# Supplementary Note: Sequential Substitutions in a 63-Residue Minibinder Against SsgB

The target was SsgB, the sporulation-specific cell division protein from *Streptomyces*; the sequence shown may be one domain of it.

Target sequence: MVNQHPLPEEGVREPSGAIALSVTAHMVMGRTRTVPVTVRFSYDRLEPFTMLLELPRPDGSGSARWSFARDLLQSGLHRASGEGDVRIWPPCRCNDRPDARLFLRDRTGSVLLDVPSQPLREWLVRTWVAVPPGEENQWIDWDVLVGRLLDGR

Starting binder sequence, the first reference: MRSEYGQYIEGLTREQKIELIEHVAEFMGPEDYELLFEFARNLLGESPEEVRAELREILRRRR

Folding the sequences together gives this model.
Amino acid sequence: MVNQHPLPEEGVREPSGAIALSVTAHMVMGRTRTVPVTVRFSYDRLEPFTMLLELPRPDGSGSARWSFARDLLQSGLHRASGEGDVRIWPPCRCNDRPDARLFLRDRTGSVLLDVPSQPLREWLVRTWVAVPPGEENQWIDWDVLVGRLLDGR
Amino acid sequence: MRSEYGQYIEGLTREQKIELIEHVAEFMGPEDYELLFEFARNLLGESPEEVRAELREILRRRR
């Protein structure tokens, strides 16, 4: 006995494939001067080591994007951490700053964001439920990984 | 080409830009000098020599 009905073609995979958070952050423009902005964090199980940060451009022409390690964000919530175009400082009780501070740069400049740390921690937990730390390899295509190792020299 | 966030920084005076650079410098360590220089250069839009001079002054004031 064989089920002859194929599963329906998956529709739009975009909403079901990402674990996302949108929060109001503050772009730091001085010691007391800030500009509120909406920032989107997203995690795709199919790229299990990384996360995506999206920041809308002021002119409405889309979003700037940074992709970096999920572990970098986790580390930055506890201690000053950085890699490539991203640097993160943890919340500081001594300065009464409950936000993580993110330094983000690209070819045209850089921006400093204060992001509420509690929603970030909660979002990280959601990503860990989906893909526990240390189990990311279960989502990696081994043929692609081997090809990268041979080509990366 | 202008920073993706250039509209926000174009409204700042040079004094406000210096204040922002000073604020950023307070939480960066000496190992972050090149990052601070890049930030300051993009923010001020001045020659590398002028920016280095300004950073030297800022860092000297911090002691």
């Amino acid at each position: 006995m064989v089920n002859q009905h194929p599963l329906p073609e998956e529709g739009v995979r975009e909403p079901s494939g990402a674990i996302a958070l949108s929060v109001t952050a503050h772009m730091v423009m001085g010691r007391t001067r800030t500009v509120p902005v909406t920032v989107r964090f997203s995690y795709d199980r199919l790229e299990p080591f990384t996360m995506l940060l999206e920041l809308p451009r002021p002119d409405g022409s889309g979003s700037a994007r940074w992709s970096f390690a999920r572990d970098l964000l986790q580390s930055g919530l506890h201690r000053a951490s950085g890699e490539g175009d991203v640097r993160i400082w943890p919340p500081c009780r001594c300065n009464d700053r409950p936000d993580a501070r993110l330094f983000l740069r690209d070819r045209t400049g850089s921006v400093l964001l204060d992001v509420p740390s509690q929603p970030l921690r909660e979002w990280l937990v959601r990503t860990w439920v989906a893909v526990p730390p240390g189990e990311e390899n279960q989502w990696i295509d081994w043929d692609v990984l081997v090809g990268r190792l041979l080509d990366g020299r | 080409m202008r920073s993706e966030y250039g509209q926000y920084i174009e409204g700042l005076t040079r004094e406000q830009k210096i204040e922002l650079i000073e604020h950023v410098a307070e939480f960066m360590g000496p190992e972050d000098y090149e990052l601070l220089f890049e930030f300051a250069r993009n923010l001020l839009g001045e020659s590398p020599e002028e920016v280095r001079a300004e950073l030297r002054e800022i860092l000297r004031r911090r002691r």

Structures and outcomes alike were computed, not measured: each effect was called from a structure prediction model's own score for the interface, with no laboratory test behind it.

## Helix 1 and the hydrophobic strands

The first variant carried p.Tyr5Trp, in helix 1 of the binder. Tyr5 lay against the target's Met27, Leu55, Pro58, Ala64 and Val111, and its side chain hydrogen-bonded to the backbone of Leu55. Computed binding was essentially unchanged, so the reference kept Tyr5. Trp5 still covered Met27, Leu55, Pro58 and Val111 and added Arg57, but lost Ala64 and the hydrogen bond. The larger aromatic surface may have offset that loss.

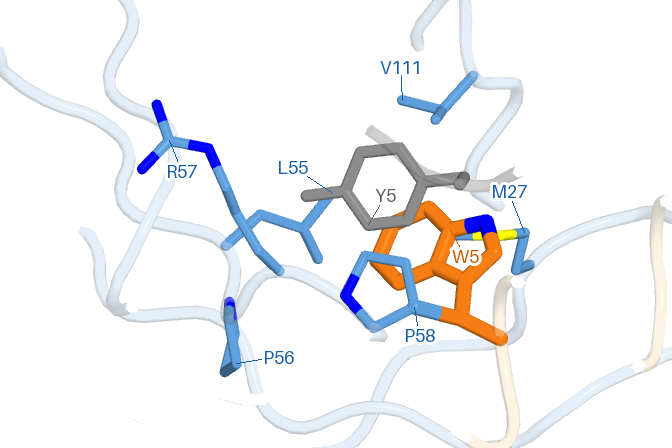
Close-up of p.Tyr5Trp, with the old side chain in gray, the new one in orange and target residues including Met27, Leu55, Arg57, Pro58 and Val111 in blue. In every panel, a dashed line is a polar contact in that particular model; the discussion ignores those that don't recur across predictions.

The next variant combined p.Tyr8Gln in helix 1 with p.Glu19Arg in helix 2. Tyr8 sat on the target's Met27, Met29, Val35 and Pro58, while Glu19 touched Arg31 and formed a salt bridge with Arg33. The pair was strongly disfavored by the calculation and was dropped. Neither new side chain could be placed reliably. Glutamine is a polar replacement in a hydrophobic setting, and Arg19 would bring positive charge towards two target arginines; either could have contributed, and the pair cannot be separated.

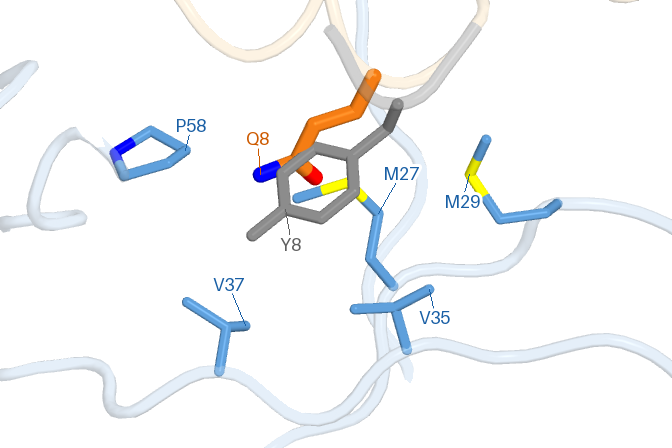
Close-up of p.Tyr8Gln beside the target's Met27, Met29, Val35, Val37 and Pro58.

p.Glu4Asp shortened an acidic side chain in helix 1. Glu4 contacted the target's Arg57 and paired with it in a salt bridge, lay near the like-charged Asp106, and hydrogen-bonded through its own backbone to Thr108. Predicted affinity held steady, and the reference was retained. Asp4 reproduced every one of these contacts, probably because the negative charge was preserved.

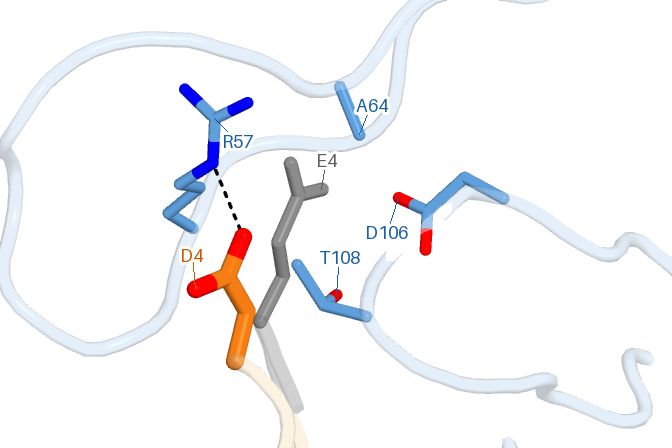
Close-up of p.Glu4Asp with the target's Arg57, Ala64, Asp106 and Thr108.

Position 5 was then changed to an aliphatic residue, p.Tyr5Leu. The residue replaced was the same Tyr5, resting on Met27, Leu55, Pro58, Ala64 and Val111 of the target and hydrogen-bonded to the Leu55 backbone. This variant ranked lower than the reference and was not kept. Leu5 had no dependable modelled position. Leucine is hydrophobic but has no aromatic ring, which may be what was missed here.

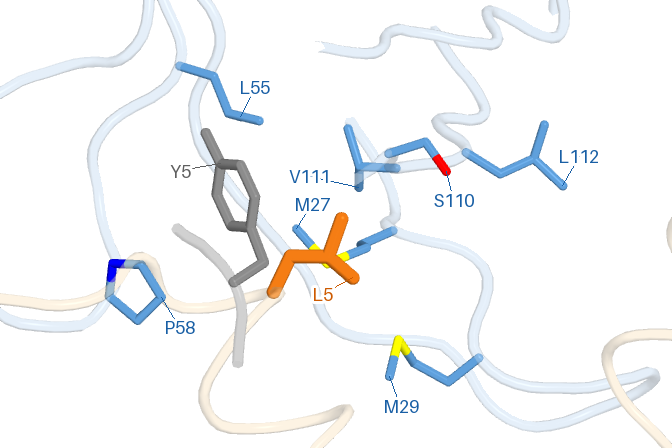
Close-up of p.Tyr5Leu near target residues including Met27, Leu55, Pro58 and Val111.

In p.Ile9Tyr, a helix 1 residue in contact with the target's Met29 was replaced by a larger aromatic one. Predicted affinity rose by a large margin, and Tyr9 was carried forward in the new reference. The listed contact was still only Met29, so the contacts do not account for the size of the gain. Tyrosine's greater aromatic surface is a plausible contributor.

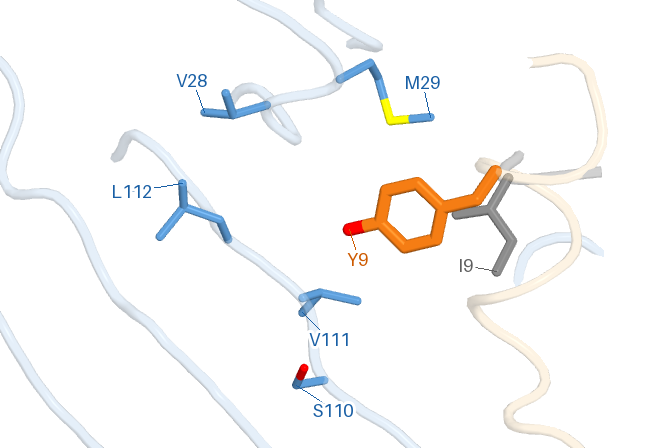
Close-up of p.Ile9Tyr near the target's Val28, Met29, Ser110, Val111 and Leu112.

Two substitutions followed together: p.Met1Arg at the start of the chain and p.Tyr5His in helix 1. In the Tyr9 reference, Met1 only grazed the target's Thr108. Tyr5 contacted Leu55, Arg57, Pro58, Ala64, Trp66 and Val111, and its side chain hydrogen-bonded to the backbones of Leu55 and Ala64. The calculation found no meaningful difference, and the reference stood. Arg1 made no lasting contact, and His5 had only a marginal one with Thr108. Elsewhere, the binder's Tyr8 gained Leu55 and Val111 but lost Met29 and Val35, Tyr9 gained a side-chain hydrogen bond to the Val28 backbone, and the binder's Met28 lost Phe103. The gains at neighboring residues may have compensated for what position 5 gave up.

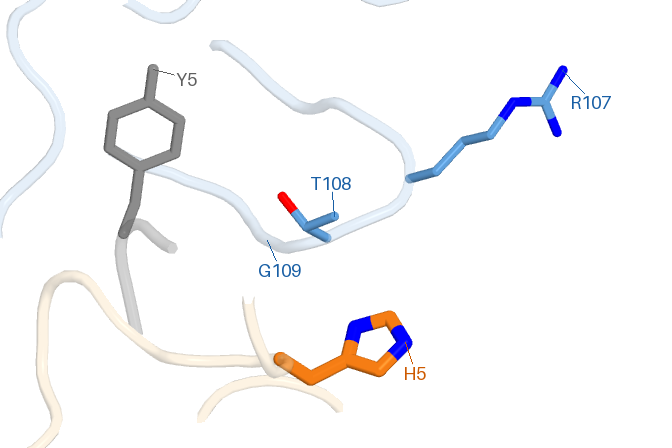
Close-up of p.Tyr5His with the target's Arg107, Thr108 and Gly109.

Another paired variant, p.Glu4Leu with p.Glu38Ala, removed two acidic residues. Glu4 contacted Arg57 of the target and formed a salt bridge with it; Glu38, in helix 3, formed one with Arg105. Computed binding stayed level, so both glutamates remained in the reference. Leu4 turned to the target's Leu55, Trp66 and Val111, whereas Ala38 had no stable partner. Tyr9 gained a side-chain hydrogen bond to the Leu112 backbone, but Tyr5 lost its bond to the Leu55 backbone and its contacts with Leu55 and Arg57. New hydrophobic contact by Leu4 may have balanced the lost charge pairs, though the two substitutions were not tested apart.

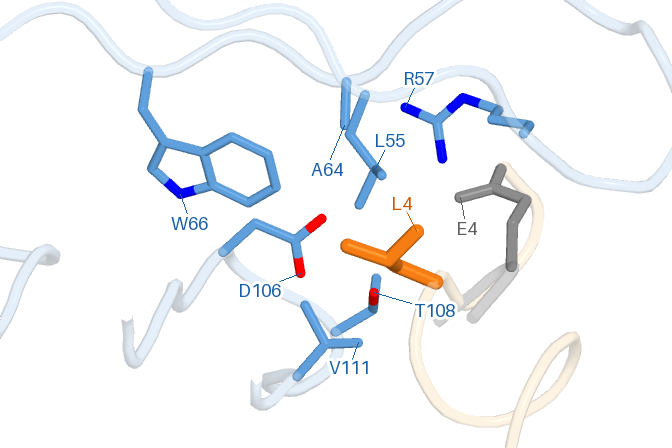
Close-up of p.Glu4Leu with target residues including Leu55, Arg57, Trp66, Asp106 and Val111.

## Helix 3 and the C-terminal tail

p.Leu35Phe enlarged a hydrophobic side chain in helix 3, where Leu35 lay against the target's Arg87, Phe103 and Arg105. The variant was disfavored by the calculation, and Leu35 was retained. Phe35 touched the same three residues. At a distance, Tyr5 gained a hydrogen bond to Asp106 and contact with Gly109, while losing its bond to the Leu55 backbone and its contacts with Arg57 and Pro58. The bulkier ring may have been harder to accommodate, although the contacts at position 35 do not show this.

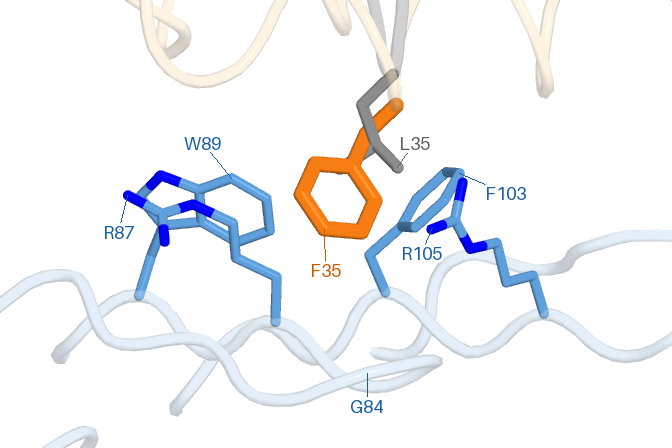
Close-up of p.Leu35Phe with the target's Gly84, Arg87, Trp89, Phe103 and Arg105.

p.Arg62Lys lay in the C-terminal tail, where Arg62 had no stable contact with the target. The variant ranked level with the reference, which was left as it was. Lys62 likewise found no lasting partner. With the positive charge kept and no contact to lose, a neutral result is unsurprising.

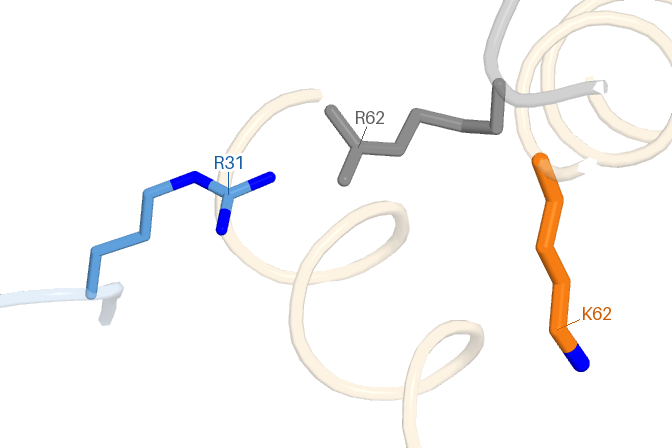
Close-up of p.Arg62Lys with the target's Arg31.

## Helix 1, positions 9 and 5

With p.Tyr9Asp, the tyrosine brought in earlier at position 9, in contact with the target's Met29, gave way to a small acidic residue. Predicted affinity fell sharply, and Tyr9 stayed. The model could not settle Asp9 in a reliable position. A charged side chain with no aromatic surface is probably a poor match for the hydrophobic Met29.

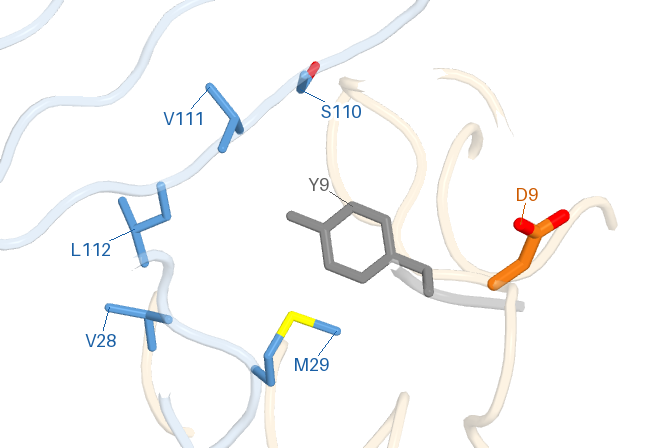
Close-up of p.Tyr9Asp near the target's Val28, Met29, Ser110, Val111 and Leu112.

p.Tyr5Trp was then tried a second time, now in the presence of Tyr9. Tyr5 contacted the target's Leu55, Arg57, Pro58, Ala64, Trp66 and Val111, with side-chain hydrogen bonds to the backbones of Leu55 and Ala64. This time the variant ranked higher, and Trp5 joined Tyr9 in the new reference. Trp5 kept all six contacts, added Gly109, and exchanged the two backbone hydrogen bonds for one to Asp106. The binder's Ser3 gained a side-chain hydrogen bond to the Thr108 backbone, while Glu19 lost contact with Gly30 and its salt bridge with Arg31. The larger aromatic surface may have helped, but the same substitution had been neutral beside Ile9, so its predicted benefit depended on context.

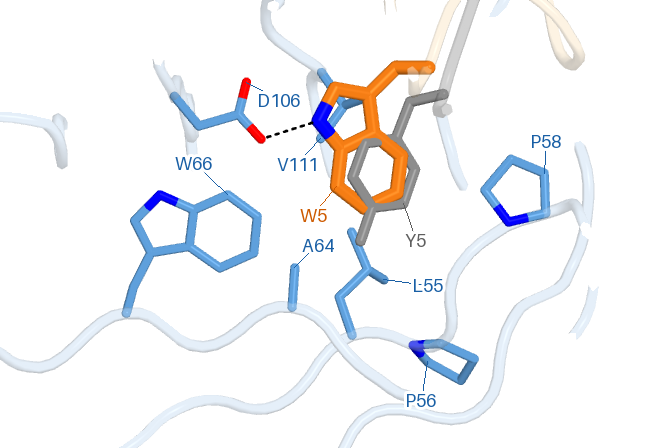
Close-up of p.Tyr5Trp with target residues including Leu55, Pro58, Ala64, Trp66, Asp106 and Val111.

p.Tyr9Gln put a polar, non-aromatic residue at position 9, where Tyr9 touched the target's Met29. Computed binding went down, and the reference again kept tyrosine. Gln9 still reached Met29, and Trp5 even gained contact with Ser110. The loss of aromatic surface is a likely reason, since the contact list alone shows no deficit.

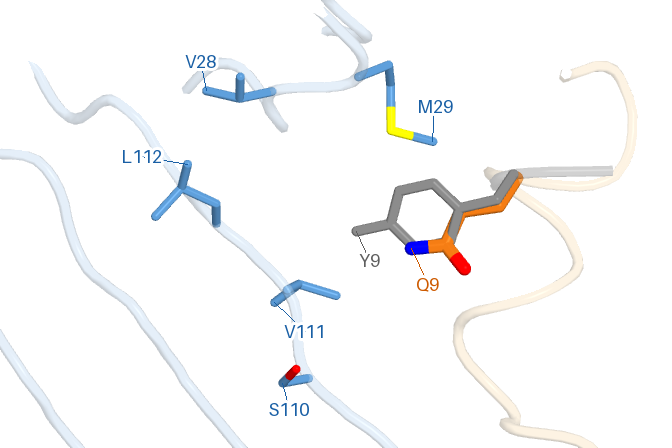
Close-up of p.Tyr9Gln near the target's Val28, Met29, Ser110, Val111 and Leu112.

## Helices 2 and 3 around Phe103 and the arginines

In helix 3, p.Phe39His replaced a phenylalanine that lay against the target's Phe103. The calculation rated the two versions alike, and Phe39 remained. His39 kept Phe103 and added both contact and a hydrogen bond with Ser110. That polar interaction may have made up for a smaller, less hydrophobic ring.

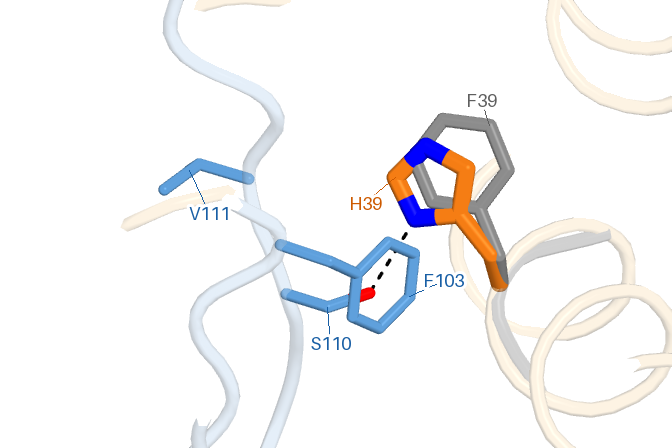
Close-up of p.Phe39His with the target's Phe103, Ser110 and Val111.

A paired variant in helix 2 joined p.His23Val and p.Phe27Glu. His23 contacted the target's Arg31 and hydrogen-bonded to Arg101. Phe27 lay on Trp89, Arg101 and Leu112, while its backbone hydrogen-bonded to Trp89. The combination was favored by the calculation, and both substitutions entered the reference alongside Trp5 and Tyr9. Val23 touched Gly30 and Arg31. Glu27 kept the backbone hydrogen bond and its contacts with Trp89 and Arg101, lost Leu112, and formed salt bridges with Arg97 and Arg101. Nearby, Tyr9 gained a side-chain hydrogen bond to the Ser110 backbone, Glu22 a salt bridge with Arg31, and Val24 contact with Phe103; Leu20 lost Gly30. A polar side chain able to interact with arginine may suit position 27 better than a phenyl ring, but the gain cannot be assigned to either substitution alone.

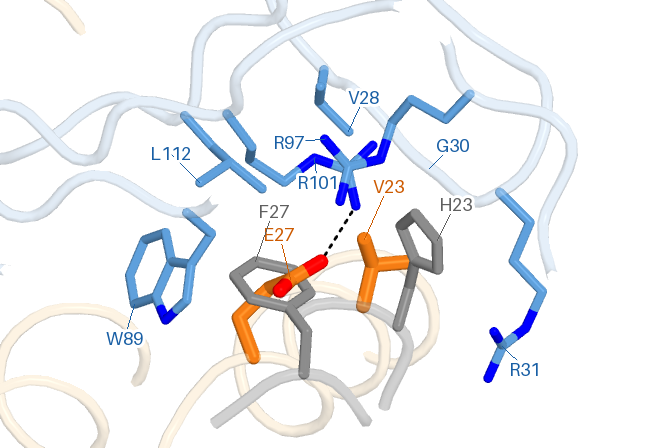
Close-up of p.His23Val and p.Phe27Glu with target residues including Gly30, Arg31, Trp89, Arg97 and Arg101.

p.Gln16Glu introduced a negative charge near the start of helix 2, where Gln16 made only marginal contact with the target's Met29 and Arg33. Predicted affinity did not move appreciably, and Gln16 was kept. Glu16 rested against Arg33, but no salt bridge was modelled, which may be why the opposite charge brought no gain.

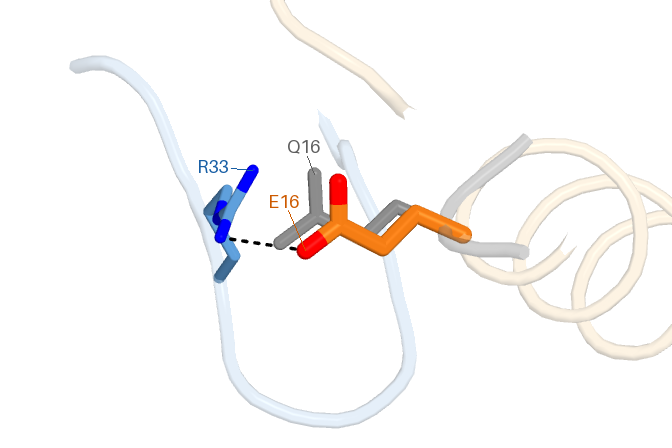
Close-up of p.Gln16Glu with the target's Arg33.

p.Tyr33Asp fell in helix 3, at a residue without a stable target contact. The variant scored on a par with the reference, and Tyr33 was retained. Asp33 also remained without a partner, while Glu4 gained contact with Thr108 and a hydrogen bond to it through the binder's backbone. The neutral result probably reflects a position that lies away from the interface.

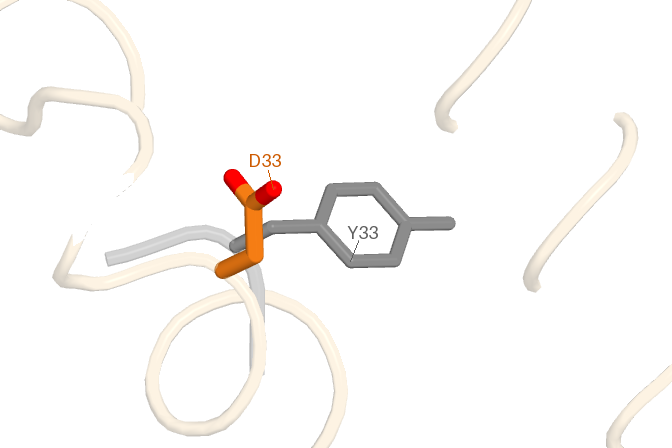
Close-up of p.Tyr33Asp, with no target residue near enough to be drawn.

p.Asn42Thr, also in helix 3, altered a residue that brushed the target's Thr108 and Gly109. No change in computed binding was seen, and Asn42 stayed. Thr42 made the same slight contacts, and the Glu4 backbone hydrogen bond to Thr108 appeared here too. Both side chains are small, polar and uncharged, consistent with their equivalence.

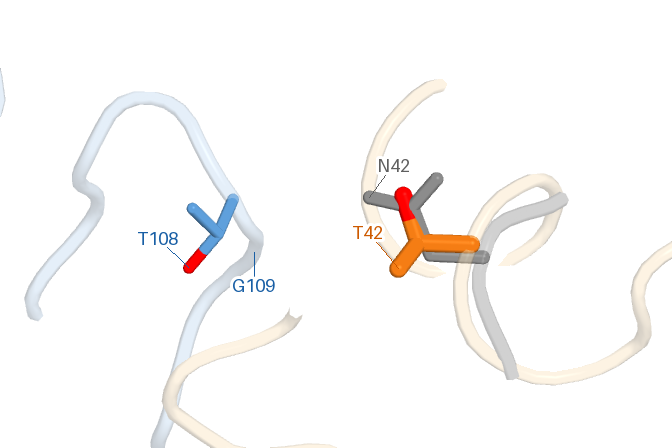
Close-up of p.Asn42Thr with the target's Thr108 and Gly109.

In the loop after helix 2, p.Met28Phe replaced a methionine lying on the target's Trp89 and Phe103. The calculation did not distinguish the variant from the reference, which kept Met28. Phe28 held both contacts; Glu4 again gained its backbone hydrogen bond to Thr108, and Leu35 lost Arg87. Either hydrophobic side chain seems able to serve against these aromatic residues.

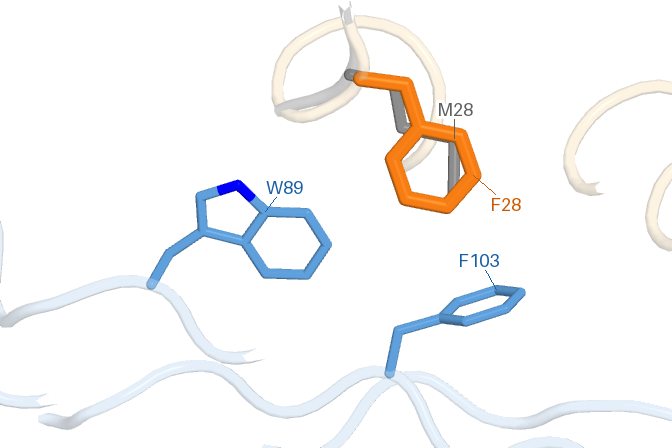
Close-up of p.Met28Phe with the target's Trp89 and Phe103.

p.Glu27Asn removed the charge from position 27. Glu27 contacted the target's Trp89 and Arg101, formed salt bridges with Arg97 and Arg101, and hydrogen-bonded through its backbone to Trp89. Computed binding was maintained without improvement, so Glu27 stayed in the reference. Asn27 kept the backbone bond and the Trp89 contact, and replaced the salt bridges with a hydrogen bond to Arg101. Polarity may therefore matter more here than a full charge.

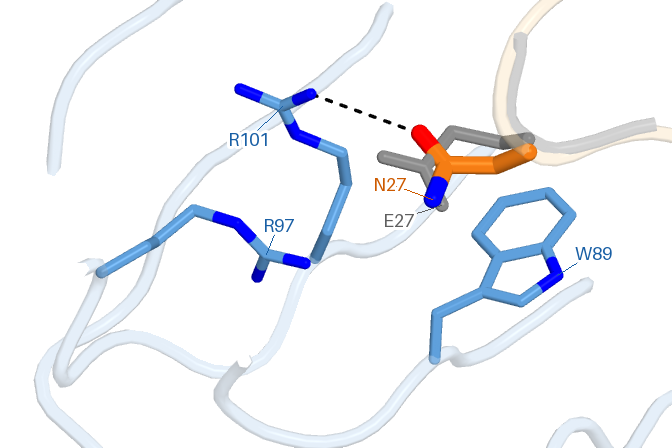
Close-up of p.Glu27Asn with the target's Trp89, Arg97 and Arg101.

## The resulting interface

The best-ranked design carried p.Tyr5Trp, p.Ile9Tyr, p.His23Val and p.Phe27Glu. It ranked far higher than the starting binder, and its predicted interface was confident.

Final binder sequence: MRSEWGQYYEGLTREQKIELIEVVAEEMGPEDYELLFEFARNLLGESPEEVRAELREILRRRR

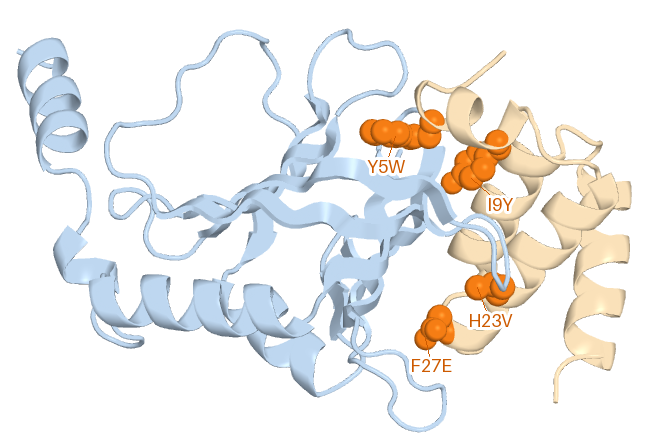
The whole final complex, with the target in pale blue, the binder in pale orange and the side chains that differ from the start shown as orange spheres.

## What this target wants from a binder

The predictions favored a helix 1 that presents aromatic side chains to the target's hydrophobic strands. Position 9 gave the clearest lesson: tyrosine was preferred to isoleucine, glutamine and, most strongly, aspartate. At position 5, tryptophan was the best choice once Tyr9 was present, and leucine was a poor one. Histidine was tolerated there alongside a second substitution, but with its contacts largely lost. Tyr8 covered Met27, Met29, Val35 and Pro58 and is best left alone, although the evidence against glutamine came only from a paired variant.

Around the target's many arginines, the predictions favored acidic or polar partners. Glutamate and asparagine served equally well at position 27, and the gain on replacing phenylalanine came together with valine at position 23. Glu4 could become aspartate without cost, and even leucine was tolerated when Glu38 was also changed, so no single salt bridge was shown to be essential. Arginine at position 19 is a risk near Arg31 and Arg33, though it was tested only with the change at Tyr8.

Near Phe103, leucine suited position 35 better than phenylalanine. Methionine or phenylalanine served at position 28, and phenylalanine or histidine at position 39. The substitutions tried at positions 16, 33, 42 and 62 had little predicted effect. The main things to avoid were an acidic residue at position 9, loss of the aromatic ring at position 5 and extra bulk at position 35.